# Designing a nanobody against a Hoyosella transcriptional regulator

The target is a transcriptional regulator with an XRE-family HTH domain, from Hoyosella.

Target sequence: MGTDFADRLRYLIDNVHPPGRGPYSQAEIVRMVRAHGGTIGEANLSQLLSRKRQHPGFETVKHLCDVFEVPLDFFGPEEEFERIKTHLSRLAADEHSSAEDPINARTNDDTDEIAAAAKELSDEDRSIILDLVRRLRTRRRK

Starting nanobody, numbered sequentially along its chain: QVQLQESGGGLVQPGGSLRLSCAASGTTTITNAAGWYRQAPGKERELVASILSRGSTNYAESVEGRFTISRDNVKNTLYLQMNSLKPEDTAMYYCRDIIRDSWGQGTQVTVSS

A model of the two together, with the target as the first chain:
Amino acid sequence: MGTDFADRLRYLIDNVHPPGRGPYSQAEIVRMVRAHGGTIGEANLSQLLSRKRQHPGFETVKHLCDVFEVPLDFFGPEEEFERIKTHLSRLAADEHSSAEDPINARTNDDTDEIAAAAKELSDEDRSIILDLVRRLRTRRRK
Amino acid sequence: QVQLQESGGGLVQPGGSLRLSCAASGTTTITNAAGWYRQAPGKERELVASILSRGSTNYAESVEGRFTISRDNVKNTLYLQMNSLKPEDTAMYYCRDIIRDSWGQGTQVTVSS
């Protein structure tokens, strides 16, 4: 009932990547997982996408969420999946609109304001801000 | 062909600070997934810190709270701020473009009295 794991993972791969390049390859995803403190086999990832393996372990789900920078709830209840998917679509549209429509005011987002201000900081000051953000994230994760 | 050049290493006393830089050129960018690794004599290369395209970071437990990874997307440059340095941090430090799996030549950090 609802969108299965393989469809949700396909959505992440197809839609969550830097602007100006296409989706990450499976090899790139494996490298990002390893560099971000996790493990996943390329065969395991392939089997999840093809539905040969239907039930990923919790650690695999966590590592994929970490690399794609989405909450665990993306693979949780259908309503949370849809909410997060809508947010990801809005982020993609905003990036496109910013490039094509600079005059239109956007709904101000604290995240966008922080990012813009951070571009103007010195390298040292930006590092301090990133350290603070990391510490706050750690307090909220359980 | 990837061109990553580290700089900012050197000799520093315990408790001191250094900031490493990694300039990316050619087809390599550090605006996606990138990281810092280190290798001490006789040991294998290990992850120190990584940063993903939207800014999420990860740190080795041994450096968490002391080191900060950051980057400047306009300059295409990756940084590692290293504070409260310890002799155990002595190593060759390498920059990596994780997406292309490309490495720099390294910069030596030596923490000694």

All structures here are computer models, and the effects on binding are predicted from them rather than measured.

## CDR2 and its partner loops

Q: Would you expect S56R+D101I to destabilise the binder–target complex?

A: Yes, it is predicted to be far less stable, so the starting design stays. In CDR2, binder Ser56 hydrogen-bonds to target Glu69, while Asp101 in CDR3 rests against target Arg31. The variant has no reliable binding pose. Arginine complements glutamate in charge but may be too bulky here, and isoleucine removes a negative charge beside Arg31. Either could be responsible.

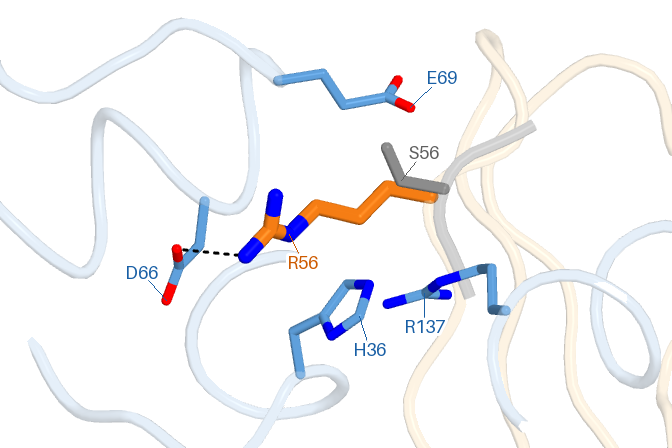
S56R near target His36, Asp66 and Glu69, with the old side chain gray, the new one orange and target residues blue. Dashes in these pictures mark polar contacts in a single prediction; the text follows the consensus of the predictions, so the two can differ.

Q: Does S50D+R54V+N58L+I98L retain, exceed or fall short of the starting design's binding?

A: Its predicted binding falls far short. In CDR2, Ser50 and Asn58 originally meet target His36, and Arg54 forms a salt bridge with target Glu69. Ile98 in CDR3 lies against target Arg31, Met32 and Ala35. Valine cannot keep the salt bridge, but with four mutations and an uncertain pose, the cause is unresolved.

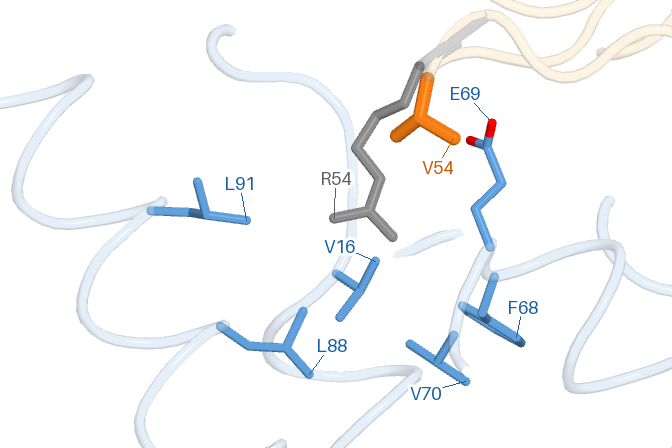
R54V, overlaid on the earlier pose, with target Phe68, Glu69 and Leu91.

Q: Would A33E+Y59Q be considered an affinity-maturing change?

A: No, predicted affinity erodes sharply, and both mutations are dropped. Ala33 in CDR1 touches target Met32, whereas Tyr59 in CDR2 has no lasting contact. The variant cannot be placed with confidence. A larger, charged glutamate plausibly suits the nonpolar methionine poorly, although losing the tyrosine could also matter.

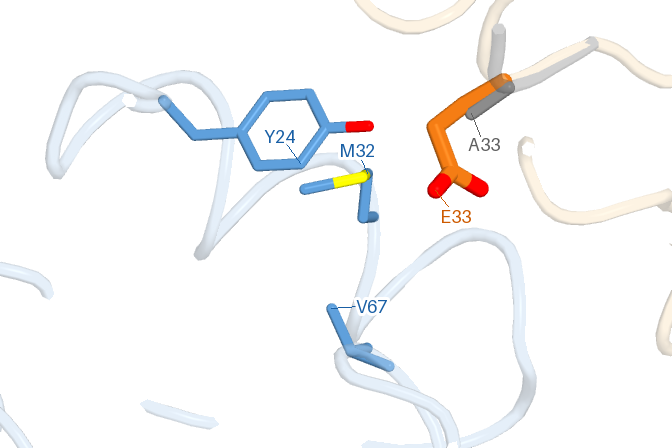
A33E, overlaid on the earlier pose, with target Tyr24, Met32 and Val67.

## CDR1 and CDR3 at the proline loop and neighbouring helix

Q: How does T31R+R100W bind compared with the starting design?

A: It is predicted to bind more tightly and becomes the best design so far. Neither position 31 in CDR1 nor position 100 in CDR3 holds a steady target contact, before or after. The binder shifts, however, so that its Ser53 backbone hydrogen-bonds to target Glu69 and its Arg96 meets target Arg31. The benefit appears indirect, since contacts at the mutated positions do not explain it.

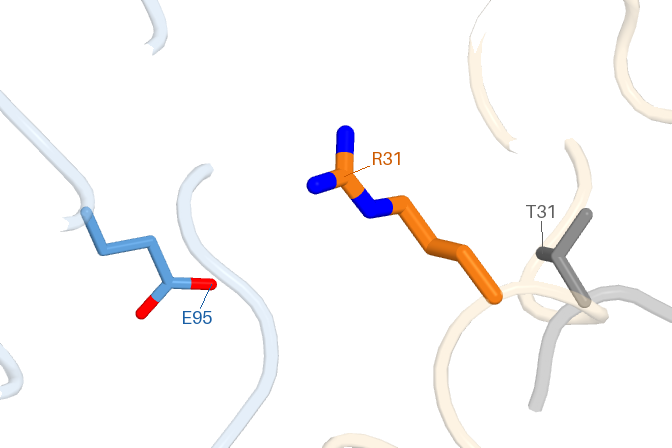
T31R, shown with target Glu95.

Q: Were the binder to carry N32D+I98Y, how would it fare against the best design so far?

A: Likely far worse, so neither mutation is kept. Binder Asn32 touches target Pro18, and binder Ile98 sits on the helix bearing target Met32 and Ala35. The mutations put a charge at the first site and a large ring at the second. No dependable pose emerges to show which matters more.

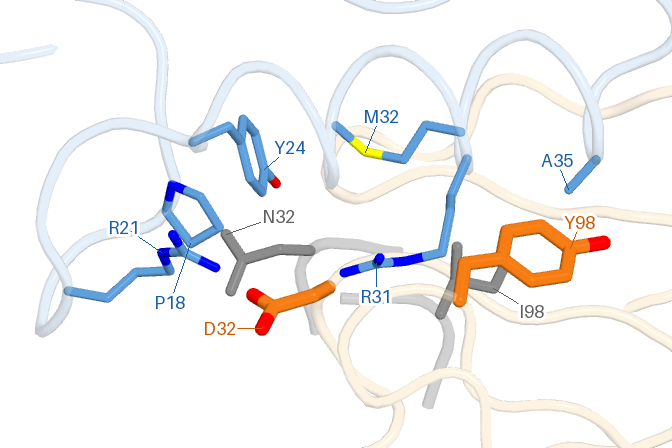
N32D+I98Y with target Pro18, Arg31, Met32 and Ala35.

Q: Would you expect T29V+I98Y to destabilise the complex?

A: Yes, the predicted destabilisation is large, and the pair is discarded. Thr29 in CDR1 only grazes target Pro18 and Arg21, and valine is similar in size. Suspicion therefore leans toward Tyr98, which may fit the target helix poorly in this version of the binder. The pose is uncertain, though, and neither mutation is tested alone.

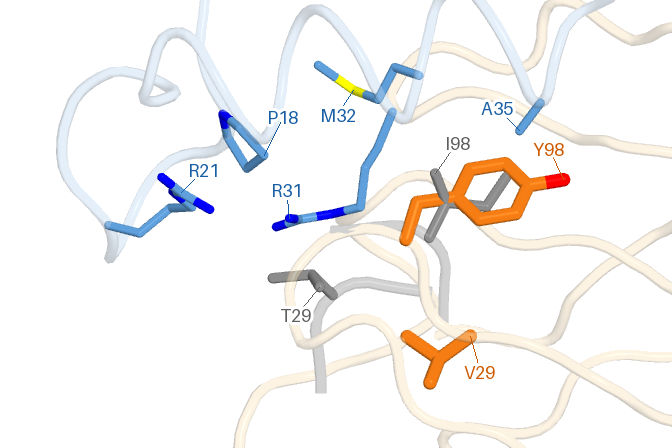
T29V+I98Y with target Pro18, Arg21, Met32 and Ala35.

Q: Does I30F+N32Y+N58K+I98Y retain, exceed or fall short of the binding of the best design so far?

A: It falls far short in the prediction and is set aside. Binder position 30 still has no steady contact, while Tyr32 reaches target Arg21 as well as Pro18. Binder Lys58 hydrogen-bonds to the backbone of target His36 but approaches target Lys62, where like charges may repel. Binder Tyr98 keeps target Ala35 but loses Arg31 and Met32. As the pose shifts, binder Ser50 and Ser53 also lose hydrogen bonds, so the costs seem to outweigh the gains.

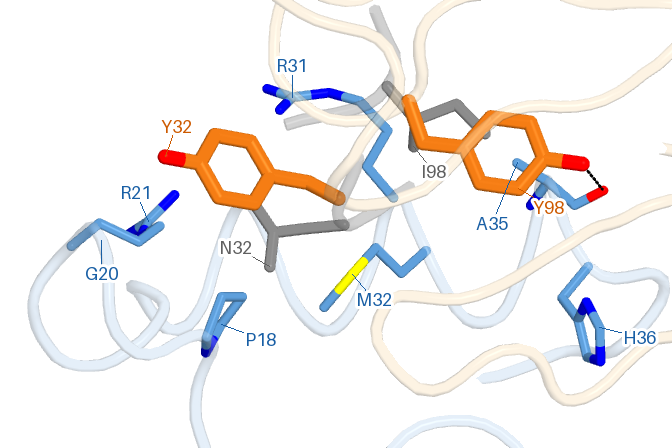
N32Y+I98Y with target Pro18, Arg21, Met32 and Ala35.

Q: Would N32Y+W100R count as affinity maturation?

A: Yes, predicted affinity improves, making this the best design so far. Binder Tyr32 covers target Pro18 and Pro19, where asparagine reaches only Pro18. Aromatic rings often stack well against proline, which may explain the gain, although the restored Arg100 could contribute without a steady contact.

The binder also resettles. Its framework Tyr37 hydrogen-bonds to the backbone of target Ala35 in place of Ser50, and its Arg54 reaches target Leu91. Binder Ala33 and Arg96 lose contact with target Met32 and Arg31, respectively.

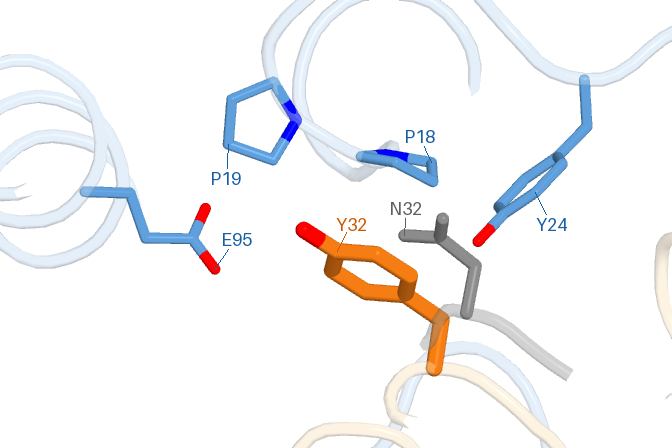
N32Y with target Pro18, Pro19 and Tyr24.

Q: How does Y32N+I98V bind compared with the best design so far?

A: It is predicted to bind more weakly, so Tyr32 and Ile98 stay. Binder Asn32 keeps target Pro18 but gives up Pro19. The smaller Val98 retains target Met32 and Ala35 and adds Arg31, while a shift in pose costs binder Ser53 its bond to target Glu69. This supports a useful role for the ring at position 32, without separating it from the valine's effect.

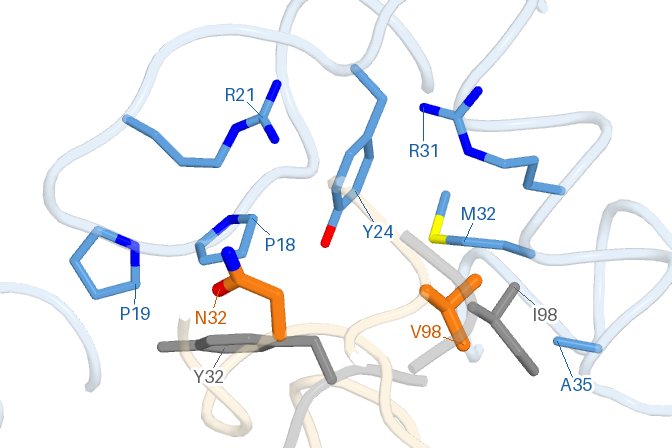
Y32N+I98V with target Pro18, Pro19, Arg31 and Met32.

## CDR2 around target His36 and Glu69, with CDR3 alongside

Q: Were the binder to carry S56D+N58G, how would it fare?

A: Likely far worse than the best design so far, which stands. Binder Asp56 keeps the backbone hydrogen bond to target Glu69, but trades serine's additional bond for a negative charge beside that glutamate. Binder Gly58 loses asparagine's packing and hydrogen bond with target His36. Repulsion and lost contact probably both contribute.

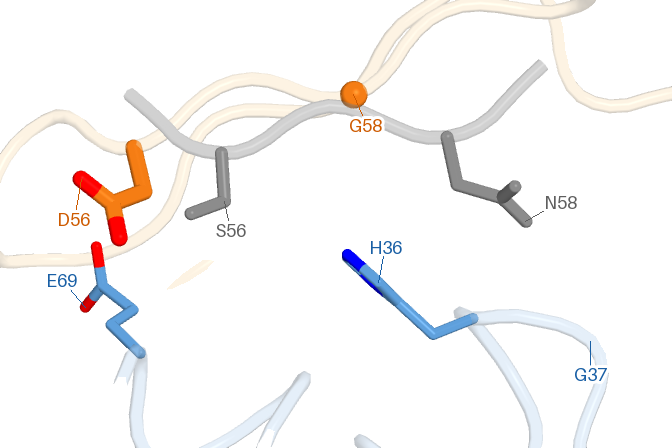
S56D+N58G with target His36, Gly37 and Glu69.

Q: Would you expect L52R+S53H+R54I+I98Y to destabilise the complex?

A: Yes, it is likely to be greatly destabilised, and nothing carries forward. Binder Leu52 nestles against target His36, Val67 and Glu69, while Ser53 and Arg54 hydrogen-bond to that glutamate. Arg52 may force a charge against the nonpolar valine, Ile54 has no polar side chain, and Tyr98 adds bulk at the helix. Without a trustworthy pose, these remain possible causes only.

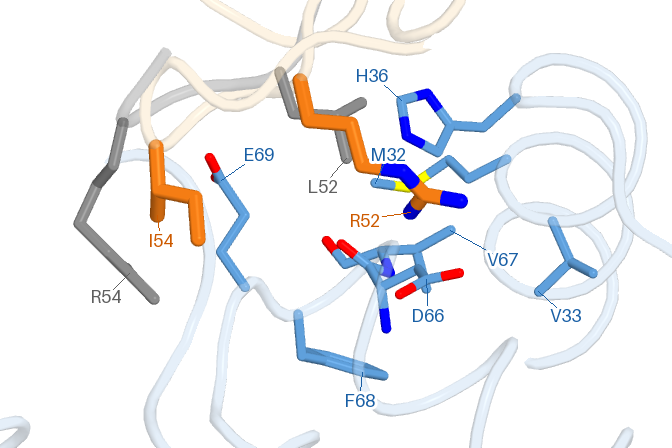
L52R+R54I, overlaid on the earlier pose, with target His36, Val67 and Glu69.

Q: Does S50L+G55Y+S56T+I99S retain, exceed or fall short of the binding of the best design so far?

A: Its computed binding falls far short, and it is dropped. Beforehand, binder Ser50 hydrogen-bonds to target His36, Gly55 and Ser56 hold target Glu69, and Ile99 in CDR3 touches target Tyr24. Larger side chains could distort the CDR2 turn, while Ser99 offers less nonpolar surface. The variant's placement is too uncertain to confirm either idea.

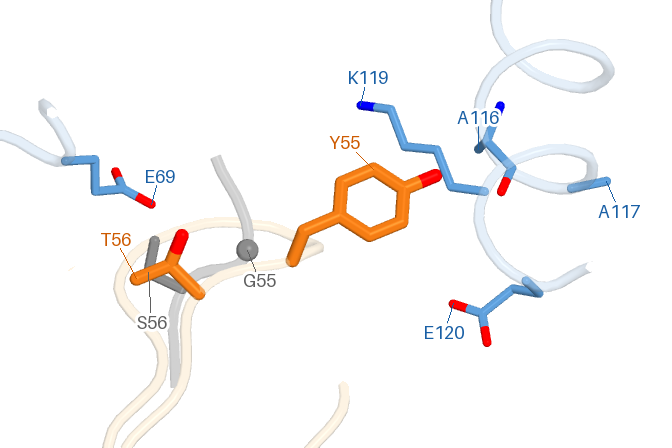
G55Y+S56T, overlaid on the earlier pose, with target Glu69, Ala116 and Glu120.

Q: Would L52Y+S53F+N58Y+I98Y be considered affinity-maturing?

A: Yes, modelled affinity rises, and this becomes the best design so far. Binder Tyr52 keeps leucine's contacts and adds a hydrogen bond to target His36, which binder Ser50 releases. Phe53 retains the backbone bond to target Glu69 and lies on target Pro18 and Pro19, as binder Tyr32 trades Pro19 for Arg21. Tyr58 extends from target His36 to hydrogen-bond with Asp66. These rings appear to supply both broader packing and well-placed hydroxyls.

Binder Tyr98 touches target Met32 and Ala35, as isoleucine does. It is tolerated in this shifted pose despite appearing in several poorer variants, but nothing shows that it helps.

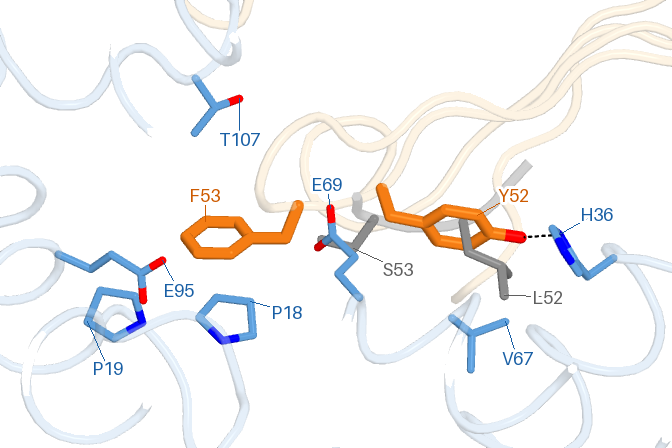
L52Y+S53F with target Pro18, Pro19, His36 and Glu69.

Q: How does R54N+I99T bind compared with the best design so far?

A: It is expected to bind far more weakly and is not kept. Binder Arg54 now lies along target Glu69 and Leu91 and forms a salt bridge with Glu95. Binder Ile99 fits against target Tyr24, Glu28 and Met32. The variant yields no convincing pose, perhaps because asparagine lacks arginine's reach and charge, or because threonine is smaller and more polar than isoleucine.

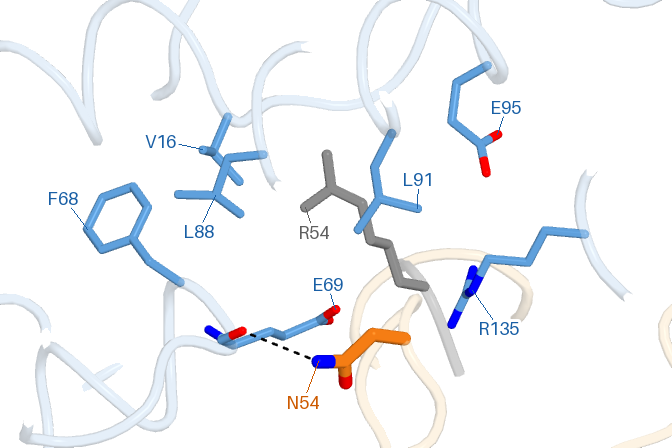
R54N with target Glu69, Leu91 and Glu95.

Q: Were the binder to carry Y52L+F53S, how would it fare?

A: Likely far worse than the best design so far, so both rings stay. Binder Leu52 keeps the packing but loses the hydrogen bond to target His36. Ser53 leaves the target prolines and only brushes Tyr24 and Glu69. The pose moves, and binder Tyr58 loses its bond to the backbone of target Asp66. Because Tyr58 and Tyr98 remain, this reversal shows that positions 52 and 53 matter as a pair, without dividing the credit.

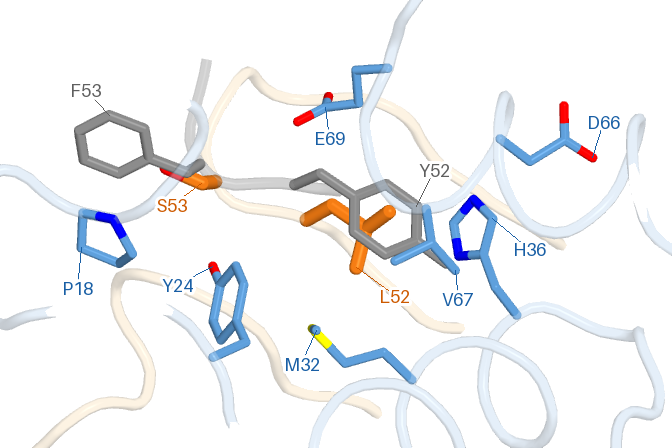
Y52L+F53S with target Pro18, Tyr24, His36 and Glu69.

## The whole interface

The best design overall carries T31R+N32Y+L52Y+S53F+N58Y+I98Y. Its interface is modelled with confidence, and it is predicted to bind far better than the start.

Final sequence: QVQLQESGGGLVQPGGSLRLSCAASGTTTIRYAAGWYRQAPGKERELVASIYFRGSTYYAESVEGRFTISRDNVKNTLYLQMNSLKPEDTAMYYCRDYIRDSWGQGTQVTVSS

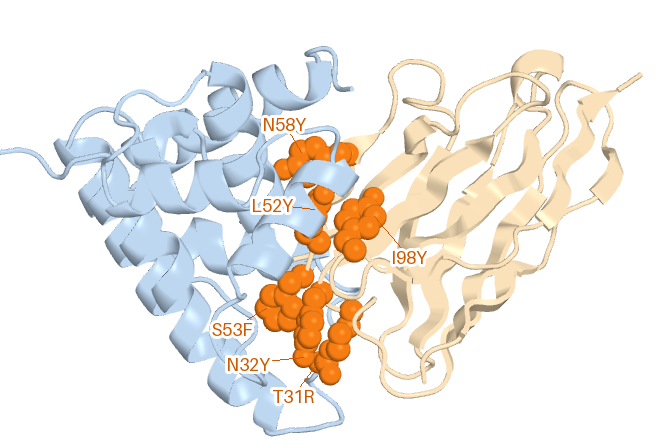
The final complex, with the target pale blue, the binder pale orange and side chains that differ from the start as orange spheres.

The predictions favor aromatic binder residues at two patches: Tyr32 and Phe53 at the target's Pro18–Pro19 loop, and Tyr52 and Tyr58 around target His36, Asp66 and Val67. They also favor a CDR2 turn whose backbone, from positions 53 to 56, holds target Glu69, with a long, positive Arg54 and small residues at 55 and 56. The target surface around Met32 appears to suit a small Ala33, a nonpolar Ile99, and either isoleucine at 98 or, alongside the aromatic CDR2, tyrosine.

The predictions disfavor variants that put like charges near target Glu69 or Lys62, add charge at binder positions 32, 33 or 52, or shorten the side chains at 54, 58 or 99. Each of these warnings is inferred from mutations made in combination.